The target is a phage integrase N-terminal SAM-like domain-containing protein from Bacillaceae, and the sequence shown may be only one domain of it. Phage integrases are enzymes that cut and rejoin DNA.

Target sequence: MKRTRFLTKDEQQKLNSVDKKVHYVTDWTSAMEMFLKDCEIRGLRESTSFYYVKETRMIFRYWEEQELDISPDQLTSVHITDLILYMKNKKELSPSSINIRLRAFKTVLKWLYDNKKVPINAGDGVKRRNCSMRMR

The site lies mostly on helices. Target residues W28, M32, L36, F50, V53, F60 and W63 offer greasy and aromatic surface, E33, E40, E46 and E64 bring negative charge, and K37 and R57 bring positive charge. D27, E67 and L68 sit in loops. The binder is a nanobody, which meets the target through three loops, CDR1, CDR2 and CDR3. Its residues are numbered sequentially along the chain.

Starting binder: QVQLVETGGGLVQPGGSLKLSCAASGSIFIFYDTGWYRQAPGKQRELVATMTFDGGTKSEDSVKGRFTISRDNAKNTVYLQMNSLKPEDTAVYYCNAGLLPLFGPDYWGQGTQVTVSS

Folding the sequences together gives this model.
């Protein structure tokens, strides 16, 4: 049973179609399911996988609050920089709190890139907040 | 992909009880939020009860105190215990699960009919 409020059937088919040449993943639930299945295959503790789920869900809550709809295959370093600014300015998180949350998400992003699920590693090259302050 | 199959529906008299089961496929189901919805004839599908992946539960006001959601991760199964059933509880009951339910697609079962009548 499907809701009629989603994208048109044609638009949804284009986003989820296997006729995409590179077969990038286009929705976050599928991306996280792939990541979590790999975590299980590698024998990670369930507590470690729950940590990734918990931290990643916080980031999606931030994007929901901003009414942002950013798919995994469209995510760039600019989006990560904007996320950092949101956490600093709107949520008023400390640099260390920001870095802790980003570390979990960067692990997911790197895995997606290394496994050819997304075209770029959006977390690559985004600096830690404290490192920038130390260069003063 | 997660597949969900509901069982346990049926005909029951007012004041009776039923326990619905939702069996899920897949080893990563333990990370999902889950919920029960219902749809009566001519009405929109409505939320009944939810359980977050970390065990938090909530029941909607219309069923609070009567319906309890629970989960057995070892069996990959979510339950809805329905007590003190009323005719207005008559509906098709659907299991729902999602890893990122606010920011991505959810999975739905086919539903199980619950009918409360004398």
């Amino acid at each position: 049973m499907k809701r009629t409020r989603f994208l048109t059937k044609d638009e949804q088919q284009k986003l989820n179609s296997v006729d995409k040449k590179v077969h990038y993943v286009t929705d976050w639930t599928s991306a996280m399911e792939m990541f979590l299945k790999d975590c299980e295959i590698r024998g990670l503790r369930e507590s470690t996988s729950f940590y990734y789920v918990k931290e990643t869900r916080m980031i999606f809550r931030y994007w929901e609050e901003q009414e942002l709809d950013i798919s995994p295959d469209q995510l760039t370093s600019v989006h990560i920089t904007d996320l950092i600014l949101y956490m600093k300015n709107k949520k008023e998180l400390s640099p260390s709190s920001i870095n802790i949350r980003l570390r979990a998400f960067k692990t997911v992003l790197k895995w997606l890139y290394d496994n050819k699920k997304v075209p770029i590693n959006a977390g690559d090259g985004v600096k830690r907040r404290n490192c920038s302050m130390r260069m003063r | 992909q997660v597949q969900l199959v509901e069982t346990g529906g049926g005909l029951v008299q007012p004041g009776g009880s039923l326990k619905l089961s939702c069996a899920a496929s897949g080893s990563i189901f333990i990370f999902y939020d889950t919920g029960w919805y219902r749809q009566a004839p001519g009405k929109q599908r409505e939320l009944v009860a939810t359980m977050t992946f970390d065990g938090g539960t909530k029941s909607e006001d219309s069923v609070k105190g009567r319906f309890t959601i629970s989960r057995d991760n070892a069996k990959n199964t979510v339950y809805l215990q329905m007590n003190s059933l009323k005719p207005e509880d008559t509906a098709v009951y659907y299991c729902n699960a999602g890893l990122l339910p606010l920011f991505g697609p959810d999975y739905w079962g086919q539903g199980t009919q619950v009918t409360v009548s004398s």

Structures and outcomes alike are computed, not measured, so read every effect on binding as a forecast from models. Each variant is built on the running best, which at first is the starting binder.

The first variant carries three CDR3 mutations, L100S, P101W and G104L. In the starting binder, L100 packs against target residues W28, M32 and F60, while P101 only grazes R57 and G104 only grazes T29. Model output for L100S, P101W and G104L: impaired predicted binding to the target, so the starting binder stays the running best. S100 keeps only F60, W101 merely brushes E64, and L104 finds no lasting partner. L99 also loses its backbone H-bond to R57, and F103 loses W28 and F60. A likely reason is that small, polar serine covers less of the greasy patch than leucine does.

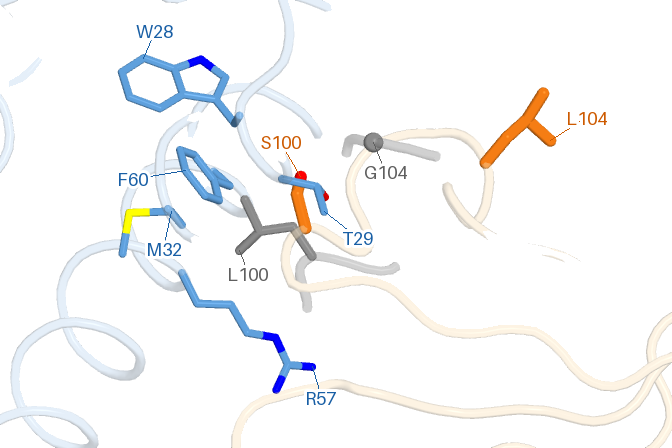
Close-up of L100S and G104L near target residues W28, T29, M32, R57 and F60, with the old side chains gray, the new ones orange and the target's residues blue. Only one of the repeated predictions is pictured each time, with dashes for its possible hydrogen bonds; the text counts only contacts that most of the models share.

The next variant pairs K58N in CDR2 with G104Y in CDR3. K58 has no steady contact with the target, and G104 just grazes T29. Predicted binding with K58N and G104Y improves, and this variant becomes the running best. N58 is as idle as K58 was, but Y104 packs on W28 and F60. P101 now packs on F60 too, while F103 gives up W28 and F60. The gain plausibly comes from an aromatic ring filling space that glycine leaves empty.

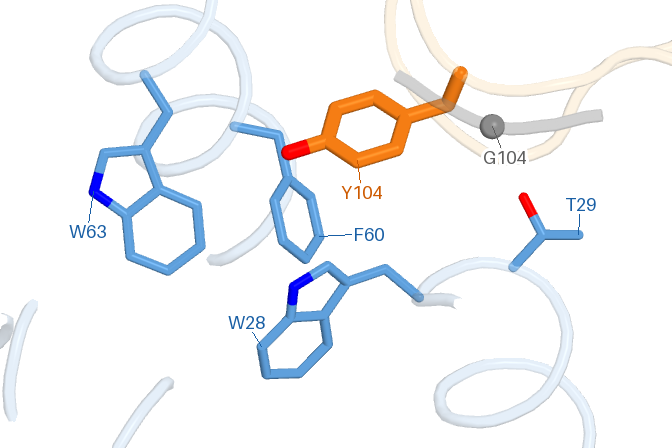
Close-up of G104Y near target residues W28, T29, F60 and W63.

Now take Y32G in CDR1 with Y104G in CDR3. Y32 packs on the target's E33 and hydrogen-bonds to it, and Y104 packs on W28 and F60. Against the running best, the Y32G, Y104G variant loses heavily on predicted affinity, and the running best stands. The model cannot place this variant reliably, so there are no new contacts to read. Glycine has no side chain to replace either ring, which probably matters, though the two losses can't be separated.

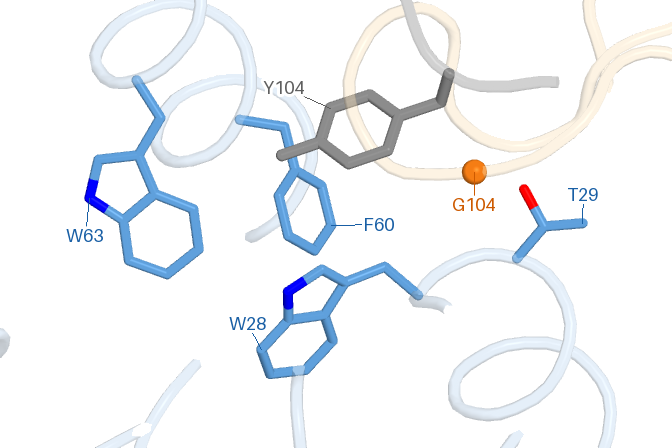
Close-up of Y104G, laid onto the earlier design's pose, near target residues W28, T29, F60 and W63.

The next variant combines I30L in CDR1 with L100F and F103L in CDR3. I30 packs on E46 and F50, and L100 on W28, T29, M32 and F60. F103 packs on W63 and E64 and makes a backbone H-bond to E64. Model output for I30L, L100F and F103L: impaired predicted binding, and the running best is unchanged. L30 keeps both of its partners, and F100 even adds T56 and R57. L103, however, swaps W63 for F60 and loses the backbone H-bond, while I28 loses K37 and P101 loses F60. The lost H-bond may explain part of the drop.

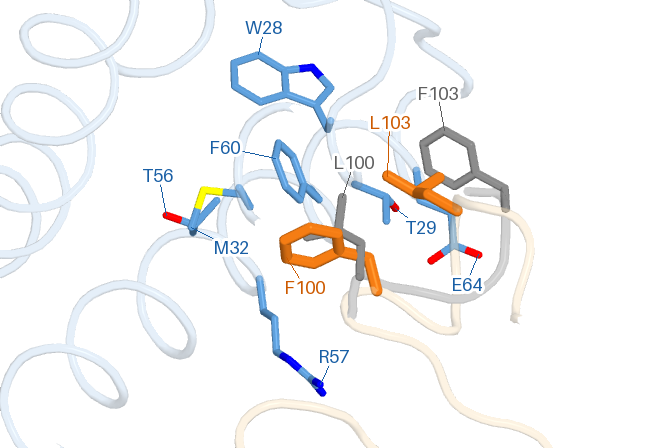
Close-up of L100F and F103L near target residues W28, T29, M32, T56, R57, F60 and E64.

Next come F31L and Y32R in CDR1 with F53L in CDR2. F31 packs on L36, S49, F50 and V53, Y32 holds E33 as before, and F53 packs on F50, V53, K54 and R57. Binding with F31L, Y32R and F53L worsens sharply in the prediction, and the variant is dropped. No trustworthy pose comes out. One plausible factor is that arginine lacks the aromatic ring Y32 lays on E33, but three mutations arrive together.

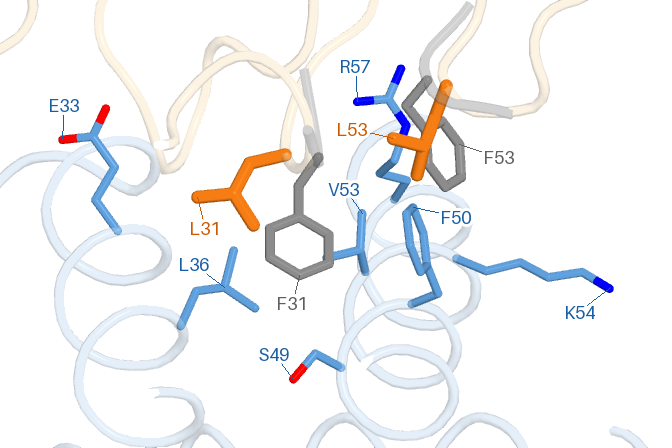
Close-up of F31L and F53L, laid onto the earlier design's pose, near target residues E33, L36, S49, F50, V53, K54 and R57.

Another variant joins Y32R in CDR1 to L100F and F103Y in CDR3. The residues replaced are Y32 on E33, L100 on W28, T29, M32 and F60, and F103 on W63 and E64, with its backbone H-bond to E64. Against the running best, the Y32R, L100F, F103Y variant loses by a wide margin on predicted affinity and is not kept. Again the model gives no dependable placement, so the contacts can't say which mutation is to blame.

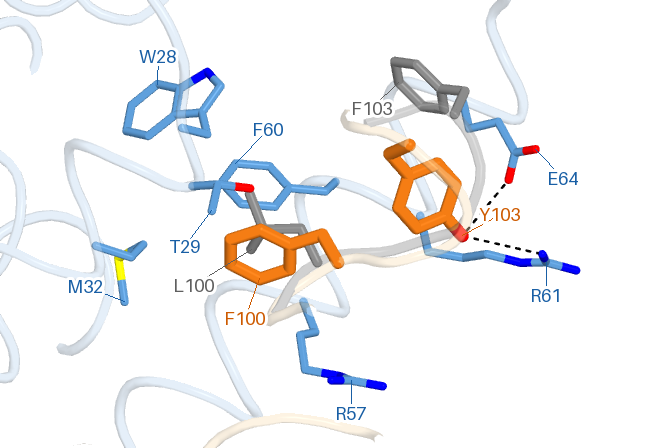
Close-up of L100F and F103Y near target residues W28, T29, M32, R57, F60, R61 and E64.

Consider I28K in CDR1, F53R in CDR2 and L100Y in CDR3. I28 packs on E33, L36 and K37, F53 on F50, V53, K54 and R57, and L100 on its patch of W28, T29, M32 and F60. Model output for I28K, F53R and L100Y: strongly impaired predicted binding, and the running best stays. The pose is too uncertain to interpret. Charge offers a likely reason, since the new lysine would sit near K37 and the new arginine near K54 and R57, and like charges repel.

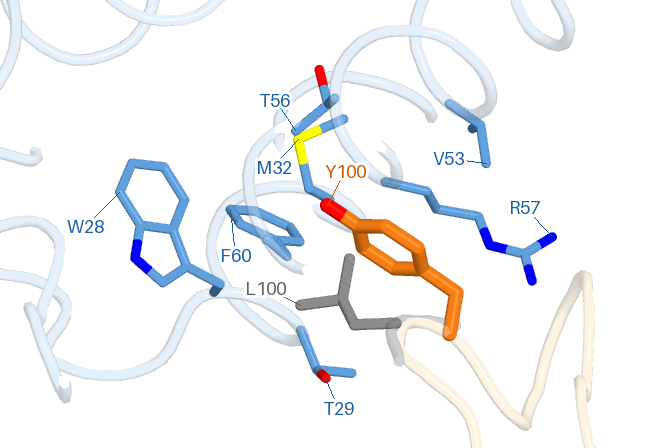
Close-up of L100Y near target residues W28, T29, M32, V53, T56, R57 and F60.

The next variant carries I28V and D33N in CDR1 with L99T in CDR3. I28 packs on E33, L36 and K37, and D33 forms a salt bridge with R57. L99 packs on M32, E33 and L36 and makes a backbone H-bond to R57. Predicted binding with I28V, D33N and L99T worsens greatly, so nothing is carried forward. The model finds no firm pose. Asparagine is neutral and cannot keep the salt bridge, which is a reasonable suspect among the three.

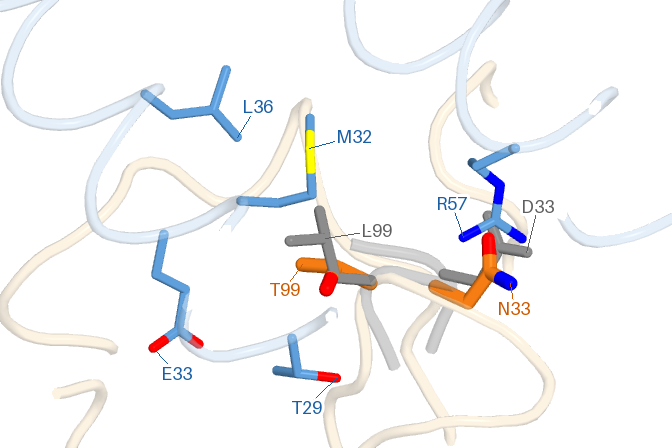
Close-up of L99T and D33N near target residues T29, M32, E33, L36 and R57.

Here I28M and F31W in CDR1 meet Y107R in CDR3. I28 and F31 have the contacts already described, and Y107 packs on T29 and E33 and hydrogen-bonds to E33. Against the running best, the I28M, F31W, Y107R variant loses on predicted affinity, and the running best holds its place. M28 keeps all of I28's partners, and W31 adds E46. R107 has no steady contact, S27 loses its H-bond to E40, and I30 loses E46. D54 gains F50 and L99 gains T29. The empty place at 107 is the likeliest cost.

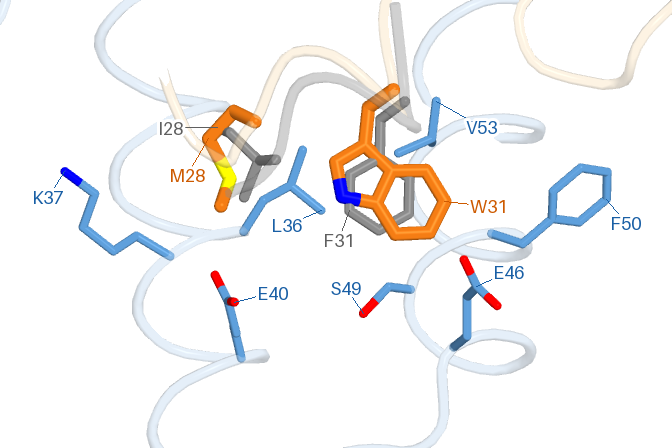
Close-up of F31W and I28M near target residues L36, K37, E40, E46, S49, F50 and V53.

Next are S27G in CDR1 and L102F with Y104F in CDR3. S27 hydrogen-bonds to E40, L102 only skims E64, and Y104 packs on W28 and F60. Model output for S27G, L102F and Y104F: impaired predicted binding, with no change to the running best. G27 touches nothing steadily. F102 packs on E64, E67, L68 and D69 with a backbone H-bond to E64, and F104 adds T29 and M32. The whole pose shifts, with I28, I30 and F31 trading partners. Since many contacts are gained, the contact list doesn't account for the loss.

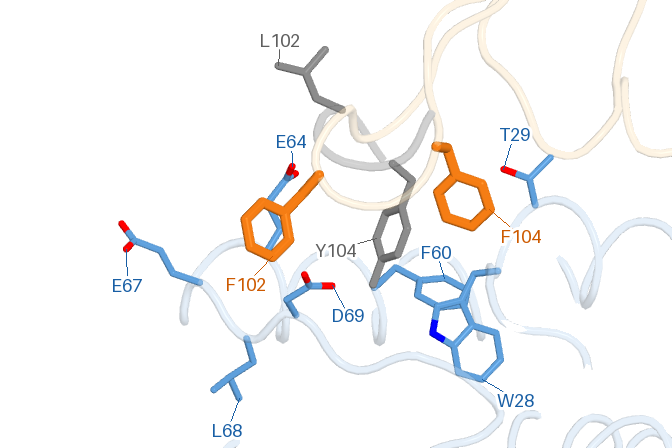
Close-up of Y104F and L102F near target residues W28, T29, F60, E64, E67, L68 and D69.

Now F53L in CDR2 goes with L99F and P101D in CDR3. F53 packs on F50, V53, K54 and R57. L99 packs on M32, E33 and L36 with its backbone H-bond to R57, and P101 packs on F60 and R61. Predicted binding with F53L, L99F and P101D worsens, and the variant is set aside. L53 keeps only F50 and R57. F99 retains the H-bond, swaps E33 for T29 and V53, and D106 gains T29. But D101 lies close to E64, F103 loses E64, and Y104 loses W28 and F60. Repulsion between the two acids is a probable contributor.

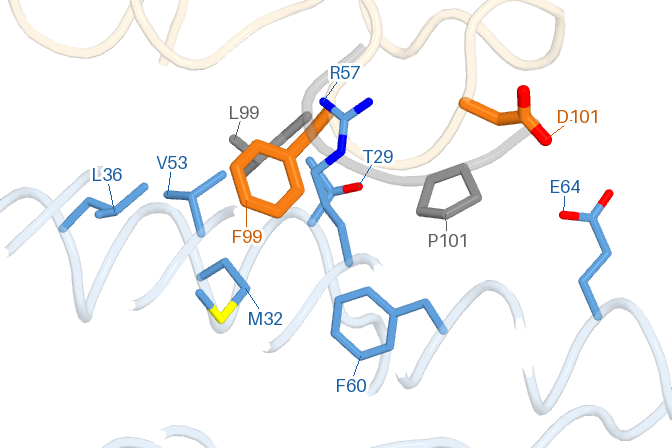
Close-up of L99F and P101D near target residues T29, M32, L36, V53, R57, F60 and E64.

The next set is I28P in CDR1 with Y104A and Y107W in CDR3. I28 packs on E33, L36 and K37, Y104 on W28 and F60, and Y107 on T29 and E33, with an H-bond to E33. Against the running best, the I28P, Y104A, Y107W variant loses badly on predicted affinity and goes no further. P28 scarcely meets E40, A104 scarcely meets T29, and W107 keeps only the H-bond. S27 loses E40 and P101 loses F60. Alanine is probably too small to reach what tyrosine covered, though I28P removes packing as well.

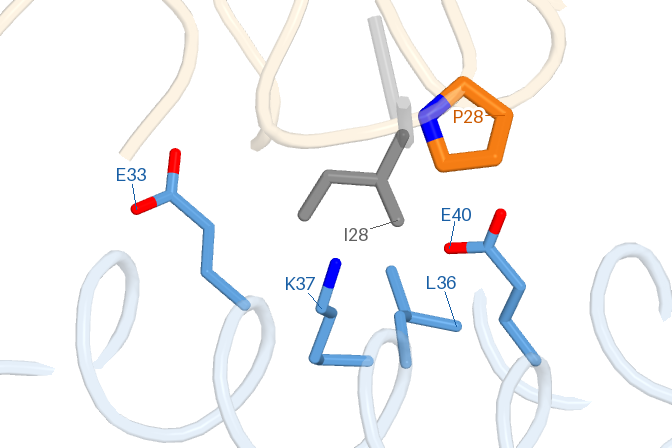
Close-up of I28P near target residues E33, L36, K37 and E40.

This variant has I28L and F31Y in CDR1 and F103W in CDR3. I28 packs on E33, L36 and K37, F31 on L36, S49, F50 and V53, and F103 on W63 and E64, with a backbone H-bond to E64. Model output for I28L, F31Y and F103W: improved predicted binding, and it becomes the running best. L28 lets go of K37, and Y31 lets go of L36. W103 keeps the H-bond and packs on E64 and E67. L99 gains V53, while Y32 and L99 lose packing on E33. The contact changes are mixed, so they don't show which mutation helps.

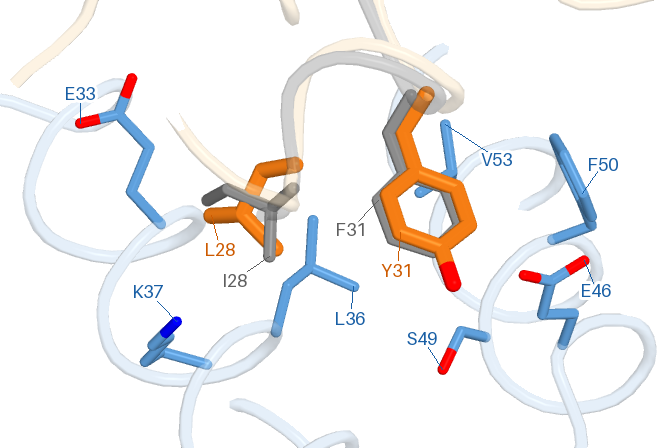
Close-up of F31Y and I28L near target residues E33, L36, K37, E46, S49, F50 and V53.

L28F and I30A both fall in CDR1. L28 packs on E33 and L36, and I30 on E46 and F50. Predicted binding with L28F and I30A worsens severely, and the running best remains. F28 reaches L36, K37 and E40, but A30 barely meets E46 and F50. Y31 gains L36 and Y107 gains T29, while L99 loses V53. Alanine's small side chain likely leaves the surface around F50 poorly covered.

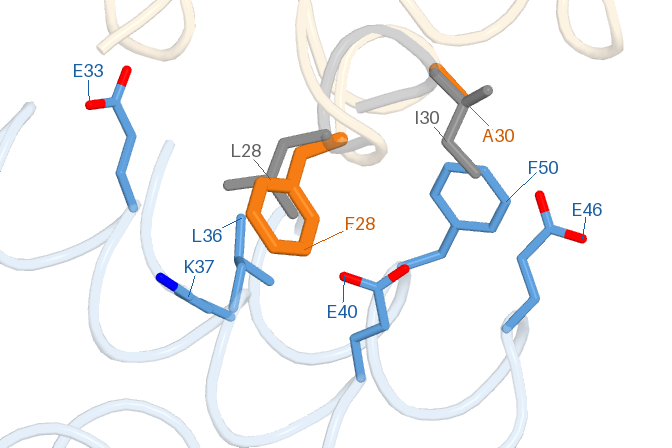
Close-up of L28F and I30A near target residues E33, L36, K37, E40, E46 and F50.

Next, I30L in CDR1 joins F53S in CDR2 and P105R in CDR3. I30 packs on E46 and F50, F53 on F50, V53, K54 and R57, and P105 makes a backbone H-bond to T29. Against the running best, the I30L, F53S, P105R variant wins on predicted affinity and takes over as the running best. L30 has the same partners as I30. S53 trades broad packing for an H-bond to R57. R105 keeps the backbone H-bond, packs on T29, hydrogen-bonds to S30 and forms a salt bridge with D27, and Y107 gains T29. The new pairing of opposite charges is a likely source of the gain, but it isn't isolated.

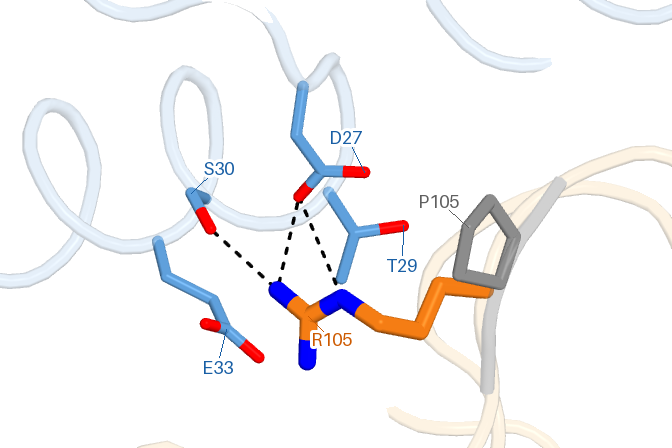
Close-up of P105R near target residues D27, T29, S30 and E33.

Y31F and Y32W in CDR1 now come with S53D in CDR2. Y31 packs on S49, F50 and V53 with a backbone H-bond to R57, Y32 packs on and hydrogen-bonds to E33, and S53 hydrogen-bonds to R57. Model output for Y31F, Y32W and S53D: severely impaired predicted binding, and the running best is kept. No credible pose emerges. An acid near R57 might be expected to help, so the loss has to come from elsewhere or from the combination, and the model doesn't show which.

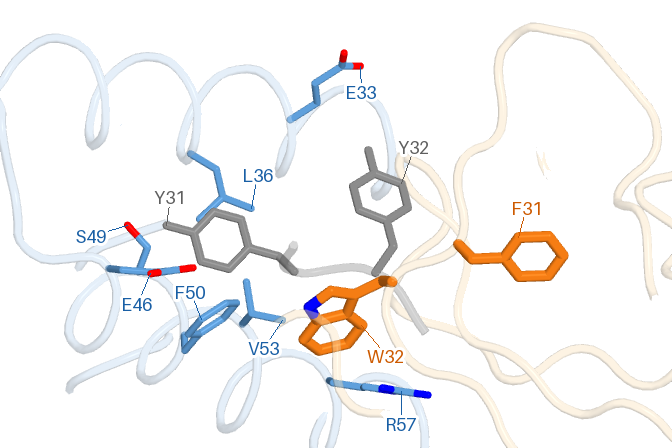
Close-up of Y32W and Y31F near target residues E33, L36, E46, S49, F50, V53 and R57.

The variant L30Y, Y31I, Y32W changes three neighbors in CDR1. L30 packs on E46 and F50, Y31 on S49, F50 and V53 with its backbone H-bond to R57, and Y32 on E33 with its H-bond. Predicted binding with L30Y, Y31I and Y32W worsens by a large margin, and the running best stands. Y30 keeps both partners, but I31 holds only L36 and F50, and W32 just touches R57. S27 loses its H-bonds to K37 and E40, and S53 loses its H-bond to R57. Losing the polar contacts with E33 and R57 is a plausible cause.

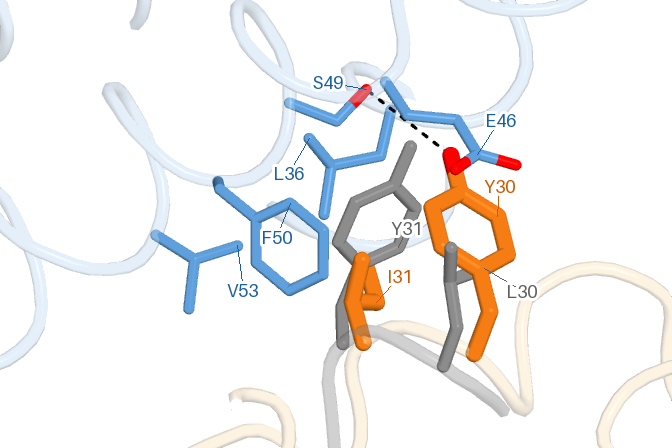
Close-up of Y31I and L30Y near target residues L36, E46, S49, F50 and V53.

The overall best is therefore the variant that brought in I30L, F53S and P105R, on top of the mutations kept before it. It is predicted to bind far better than the starting binder, and its modelled interface is confident.

Best binder: QVQLVETGGGLVQPGGSLKLSCAASGSLFLYYDTGWYRQAPGKQRELVATMTSDGGTNSEDSVKGRFTISRDNAKNTVYLQMNSLKPEDTAVYYCNAGLLPLWYRDYWGQGTQVTVSS

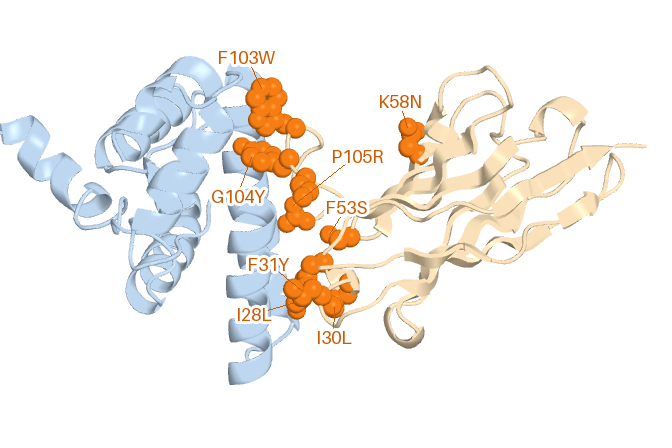
The whole final complex, with the target pale blue, the binder pale orange and the side chains that differ from the start shown as orange spheres.

What, then, does this target want from a binder? The predictions favor a CDR1 that mixes greasy and polar contacts. Positions 28 and 30 suit leucine or isoleucine, set against L36 and F50. Lysine and proline at 28 and alanine at 30 appear only in losing variants. Position 31 does well with phenylalanine or tyrosine. Y32 looks especially valuable for its grip on E33, since every variant replacing it loses heavily, though never as a single mutation. D33 is best left acidic to pair with R57.

In CDR2, serine at 53 fits the best design through its H-bond to R57, while arginine there risks repulsion. In CDR3, leucines at 99 and 100 serve the greasy surface around M32, and every replacement tried at either sits in a losing variant. P101 is worth keeping, and an acid there would face E64. Tryptophan at 103 and tyrosine at 104 are the favored aromatics, with Y104 the better supported, because its partner mutation K58N touches nothing. Arginine at 105 suits D27, and tyrosine at 107 suits E33 and T29. Most of these mutations were tried in groups, so treat the lessons as leads to test one position at a time.